A Nanobody on the Helices of a Transposase

The starting design is a nanobody, a single antibody domain, that lies across two helical stretches of a transposase and a loop following the first of them. Residues are numbered sequentially along each chain, without an antibody numbering scheme. All structures and outcomes here are computed, with designs scored on their predicted interfaces and none confirmed by experiment.

Target sequence: MASTEPAGSDPAPRPKRRPFTSEYKMRIVAEYDAAPRNEKGAVLRRERLYHSHVKEWRSARDAGALENLVDRRTSPARAKKSAAEVENEKLRQQVERLQKDLARNKAALEVMGKASALLEMISESAD

Starting nanobody: EVQLVESGGGLVQAGGSLRLSCVASGIGAILLDAAWYRQPPGNERDWVATIRGGSTYYADSVKGRFTVSRDNAKNTLYLQMNSLEPEDTATYYCWDANREIWGQGTLVTVSS

On the first helical stretch, the nanobody's Trp47 and Tyr57 cover target Arg27 and its neighbours. Its Tyr37, Trp95 and Trp102 gather around target Pro36 in the loop, and its Glu100 forms a salt bridge with target Arg37. On the other helix, binder Ile30 and Leu32 meet target Gln99, while binder Asp33 and Arg52 lie among the target's charged Glu89, Arg92 and Glu96. This design is the first template, the name used here for the best design so far, from which each new one is made and against which it is judged.

The first design carries Asn98→Ser in CDR3 and scores about level with the template. The asparagine only grazes target Glu96 and Gln99, and the shorter serine makes no lasting contact, so little seems to be at stake in this pose. Asn98 stays.

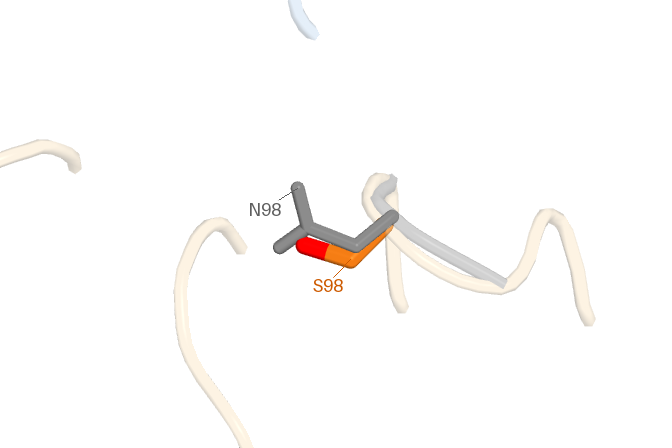
Asn98→Ser, with the old binder overlaid on the new pose and no target residue near enough to draw; close-ups show the old side chain in gray, the new in orange and target residues in blue. In every panel, a dashed line is a polar contact in that particular model; some don't hold up in repeat predictions, and the text doesn't count them.

Leu32→Tyr, in CDR1, leaves the score essentially unchanged. Leucine rests against target Val95 and Gln99, whereas the larger ring keeps only Gln99. The pose shifts, breaking the salt bridges from binder Asp33 to target Arg92 and binder Arg52 to target Glu89, but also separating Arg52 from the like-charged Arg92. These effects may offset one another, and the leucine is kept.

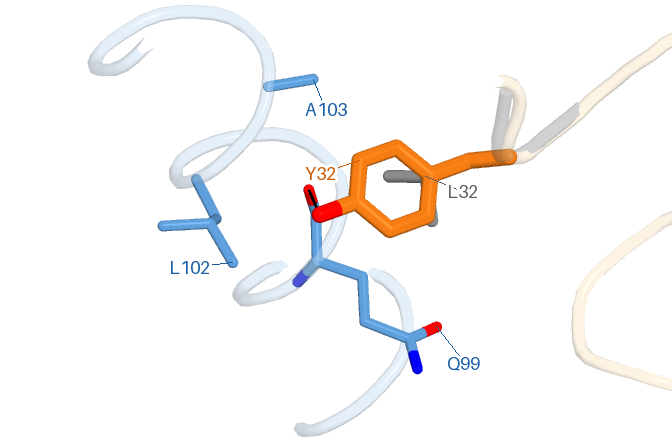
Leu32→Tyr beside target Gln99, Leu102 and Ala103, with the old binder overlaid on the new pose.

Combining Leu32→Glu with Trp95→Tyr in CDR3 gives a design predicted to bind far worse, and the model cannot place it reliably. The tryptophan hydrogen-bonds to the backbone of target Ala34 and lies against Ala35 and Pro36, an arrangement tyrosine may be unable to copy. Glutamate, meanwhile, brings charge to the greasy target Val95. Either could be responsible.

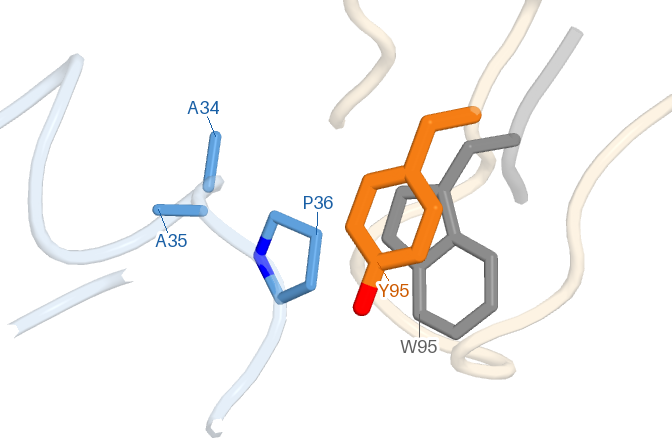
Trp95→Tyr with target Ala34, Ala35 and Pro36.

The design with Asp33→Asn in CDR1 and Gly54→Asp in CDR2 is superior by the score. Asp33 pairs with target Arg92 but also sits near the like-charged Glu96; neutral asparagine gives up both interactions and lightly touches target Ala34 and Glu96. Where Gly54 has no steady contact, aspartate just reaches Arg92. Binder Thr50 also settles against target Ala30, and binder Arg52 stops leaning on Arg92. In effect a negative charge moves away from an acid while staying near a base, which plausibly helps. This design becomes the template.

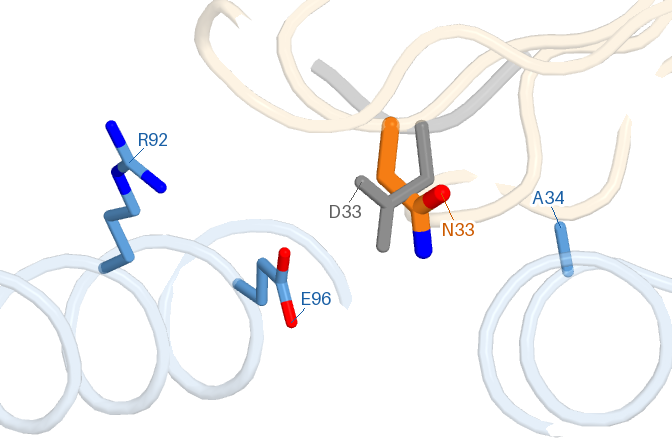
Asp33→Asn with target Ala34, Arg92 and Glu96.

Glu100→Thr, in CDR3, is predicted to bind much worse. The short, neutral threonine cannot replace glutamate's salt bridge to target Arg37, and no dependable pose emerges, suggesting that this ion pair helps locate the nanobody.

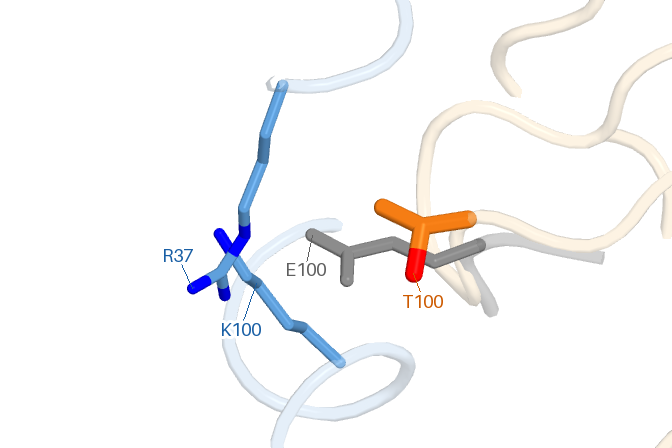
Glu100→Thr overlaid on the template's pose, with target Arg37 and Lys100.

Ile30→Asp in CDR1, together with Tyr57→Ser in CDR2, is far inferior by the score and leaves the placement uncertain. In this template the isoleucine only brushes target Gln99, while the tyrosine spreads over target Met26, Arg27 and Ala30. Serine could cover little of that surface, although the new charge at binder position 30 may share the blame.

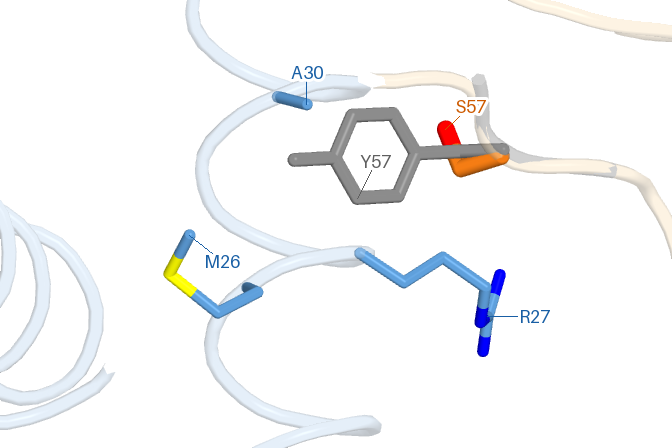
Tyr57→Ser overlaid on the template's pose, with target Met26, Arg27 and Ala30.

With Glu100→Trp, predicted binding is far worse, and the complex has no well-defined arrangement. An aromatic ring can stack against arginine, but here that possibility does not appear to compensate for the lost salt bridge to target Arg37.

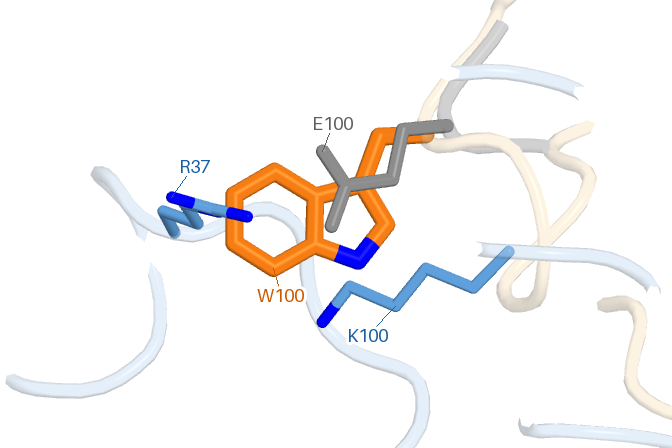
Glu100→Trp overlaid on the template's pose, with target Arg37 and Lys100.

The reversal Asn33→Asp is inferior by the score. The restored carboxylate again lies near target Glu96, without regaining its bridge to Arg92, and binder Thr50 loses touch with target Ala30. Because Asp54 remains, this comparison shows that asparagine makes its own contribution, probably by avoiding repulsion. The template keeps Asn33.

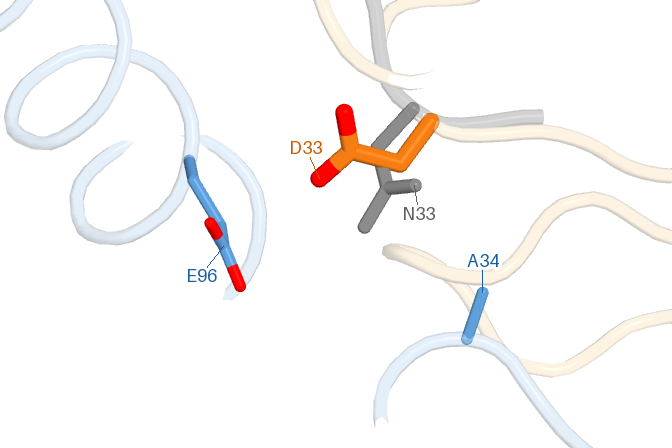
Asn33→Asp with target Ala34 and Glu96.

Ala97→Tyr, in CDR3, is predicted to bind far worse. The alanine's methyl group sits against target Ala34, and with tyrosine in its place the model finds no convincing fit. A close contact between two small residues probably leaves no room for a ring.

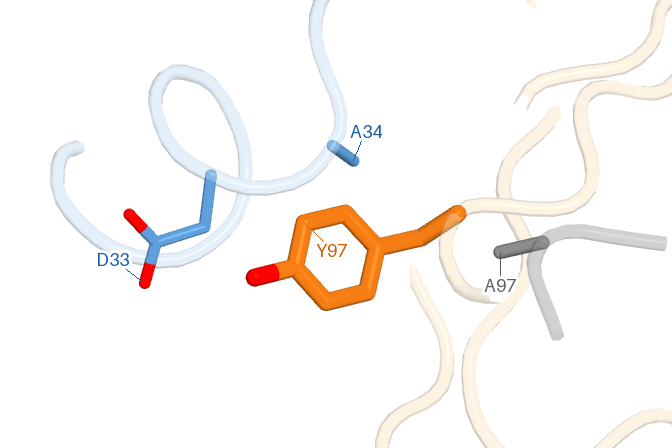
Ala97→Tyr with target Asp33 and Ala34.

Glu100→Met is far inferior to the template by the score, with the docking unresolved. Methionine has roughly glutamate's reach and flexibility but offers target Arg37 no charge. Since small, bulky and similarly sized neutral replacements all fare badly, charge is the likeliest requirement here.

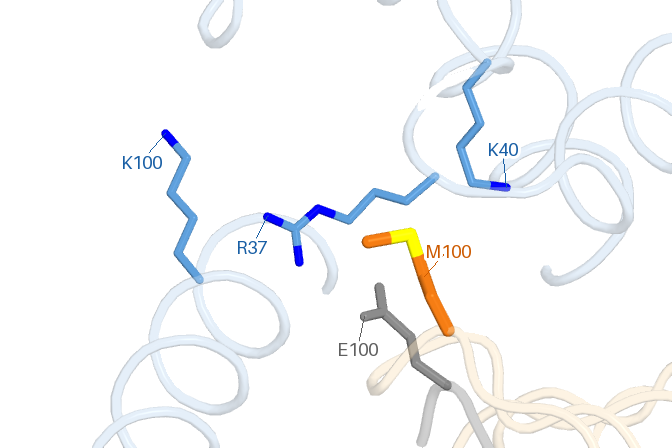
Glu100→Met with target Arg37, Lys40 and Lys100.

Two CDR2 mutations, Thr50→Val and Asp54→Glu, together give much worse predicted binding and no trustworthy pose. Thr50 lies against target Ala30, and Asp54 is at the edge of target Arg92. Both changes are conservative, one swapping a hydroxyl for a methyl and the other lengthening an acid, and these modest contacts do not explain so large a loss.

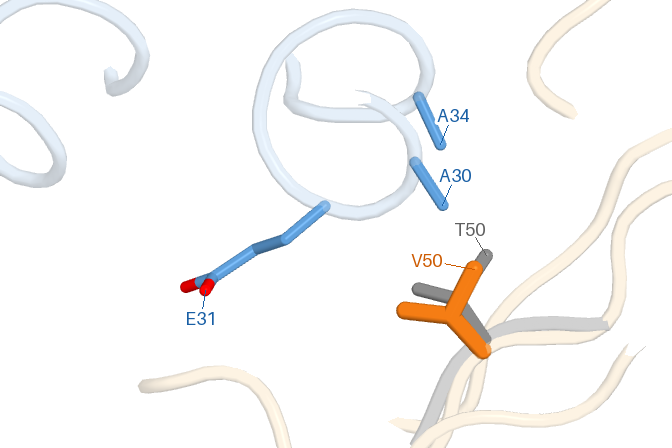
Thr50→Val overlaid on the template's pose, with target Ala30, Glu31 and Ala34.

Pairing Ala29→Ser in CDR1 with Arg99→Asn in CDR3 is far inferior by the score, and the nanobody's position becomes doubtful. Ala29 has no persistent target contact, and Arg99 merely skims target Ala103. The contacts offer no explanation, though a change in loop shape is possible.

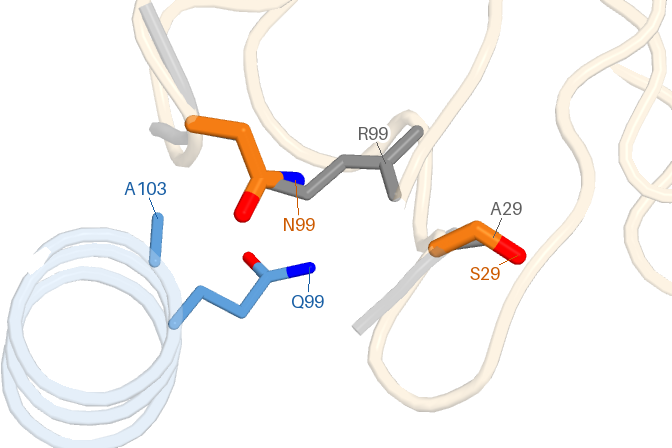
Arg99→Asn and Ala29→Ser overlaid on the template's pose, with target Gln99 and Ala103.

Gly53→Leu, in CDR2, is predicted to bind better. Glycine scarcely meets target Arg92, whereas leucine lies against both Arg92 and Gln93. These polar residues have hydrocarbon stems, and covering them may account for the gain. Binder Leu32 also gains contact with target Arg92 and Glu96, and framework Arg45 forms a salt bridge with target Glu39. Binder Thr50 leaves target Ala30, and binder Arg52 gives up target Glu89, pairing with Glu96 in this pose. The design becomes the template, carrying Asn33, Leu53 and Asp54.

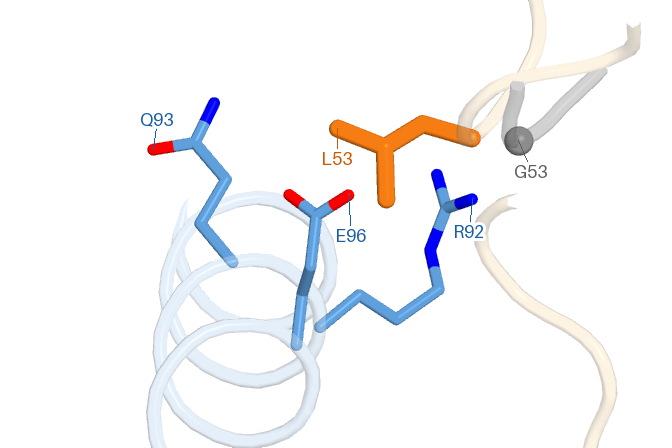
Gly53→Leu with target Arg92, Gln93 and Glu96.

Leu53→Glu is predicted to bind far worse. Although opposite in charge to target Arg92, the glutamate makes only glancing contact with it and none with Gln93. Binder Trp95 gains target Ala35, but binder Glu1 loses a salt bridge to target Lys106, and binder Asn98 comes away from target Glu96 and Lys100. The site seems to favor nonpolar bulk over another acid beside the binder's Asp54.

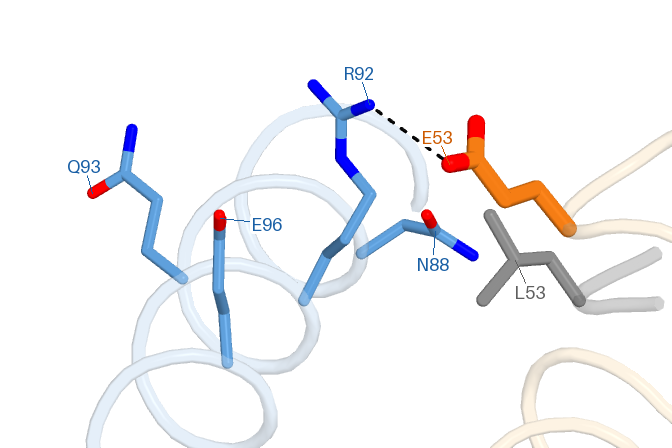
Leu53→Glu with target Asn88, Arg92, Gln93 and Glu96.

The double mutation Tyr57→Glu and Ala97→Thr is much inferior by the score, and no binding mode can be assigned with confidence. Glutamate might attract target Arg27, but it lacks the ring that covers Met26, Arg27 and Ala30. The branched threonine may also crowd target Ala34. The two effects cannot be separated.

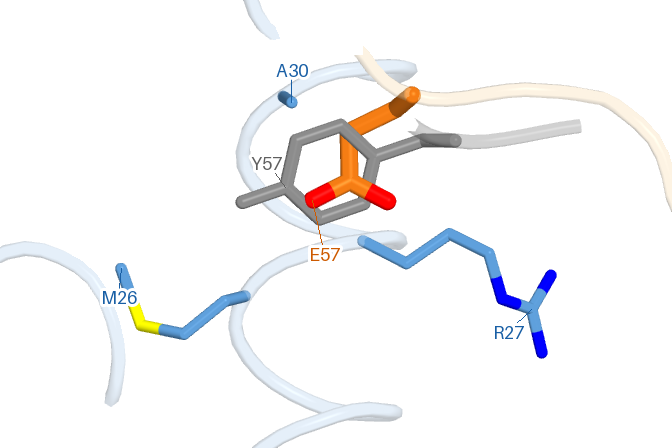
Tyr57→Glu with target Met26, Arg27 and Ala30.

Arg52→Ile with Leu53→Gly, both in CDR2, is predicted to bind worse. Isoleucine touches target Ala30 and removes a like-charge approach to target Arg61, but forfeits the salt bridge to Glu96, while glycine leaves Arg92 and Gln93 uncovered. The pose shifts: binder Trp95 gains target Ala35, binder Ile30 loses its backbone hydrogen bond to target Gln99, and binder Leu32 leaves target Val95 and Glu96. Removing Leu53 could by itself explain a decline, so the isoleucine's share is unclear.

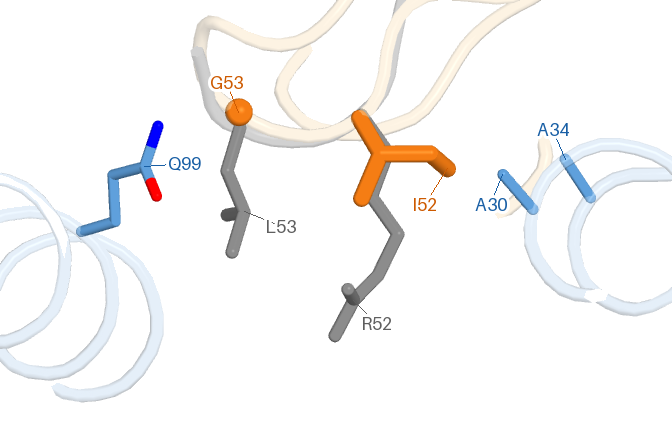
Arg52→Ile and Leu53→Gly with target Ala30, Ala34 and Gln99, the old binder overlaid on the new pose.

Arg52→Lys is far inferior by the score. Lysine keeps the positive charge, yet only grazes target Glu96 where arginine forms a salt bridge. Binder Trp95 again gains target Ala35, but the bridges from binder Glu1 to target Lys106 and binder Arg45 to target Glu39 disappear. Arginine's longer reach and broad guanidinium group probably suit this pose, despite the nearby target Arg61.

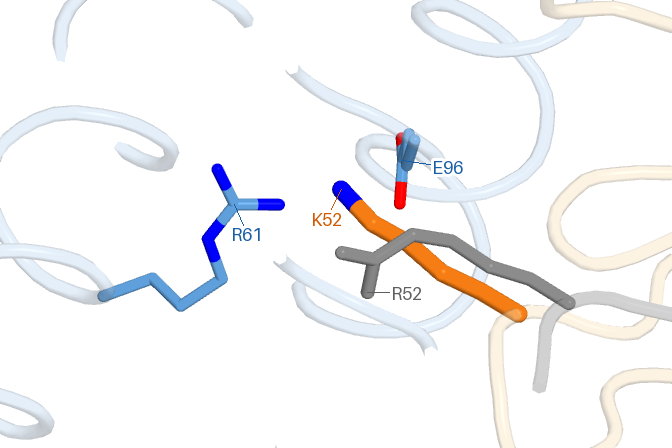
Arg52→Lys with target Arg61 and Glu96.

The best design overall is therefore the template carrying Asp33→Asn, Gly53→Leu and Gly54→Asp. It is predicted to bind far better than the starting nanobody, with moderate confidence in the modelled interface.

Final nanobody: EVQLVESGGGLVQAGGSLRLSCVASGIGAILLNAAWYRQPPGNERDWVATIRLDSTYYADSVKGRFTVSRDNAKNTLYLQMNSLEPEDTATYYCWDANREIWGQGTLVTVSS

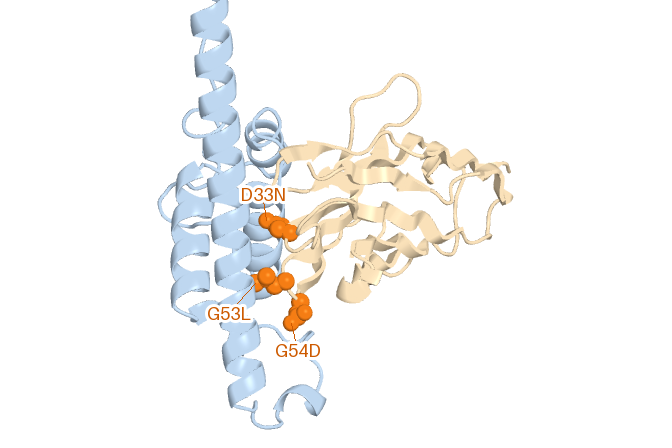
The whole final complex, with the target in pale blue, the binder in pale orange and side chains that differ from the start as orange spheres.

On the target's first helical stretch and loop, the predictions favor an acid at binder position 100 facing target Arg37, and a small residue at binder position 97 against target Ala34. The binder's Trp47 and Tyr57 cover the helix, and its Tyr37, Trp95 and Trp102 surround target Pro36. Of these aromatics, only Tyr57 and Trp95 are varied, always alongside another mutation, so their individual importance is inferred from contacts.

Along the other helix, the predictions favor neutral asparagine at binder position 33 and arginine at 52 near target Glu96, with leucine at 53 over target Arg92 and Gln93. Binder Asp54 ends up in a salt bridge with target Arg92, though its separate benefit is untested, and binder position 32 tolerates leucine or tyrosine in the starting background. The changes to avoid, by these predictions, are an acid at binder position 33 or 53, lysine at 52, a bulky ring at 97, and loss of the negative charge at 100.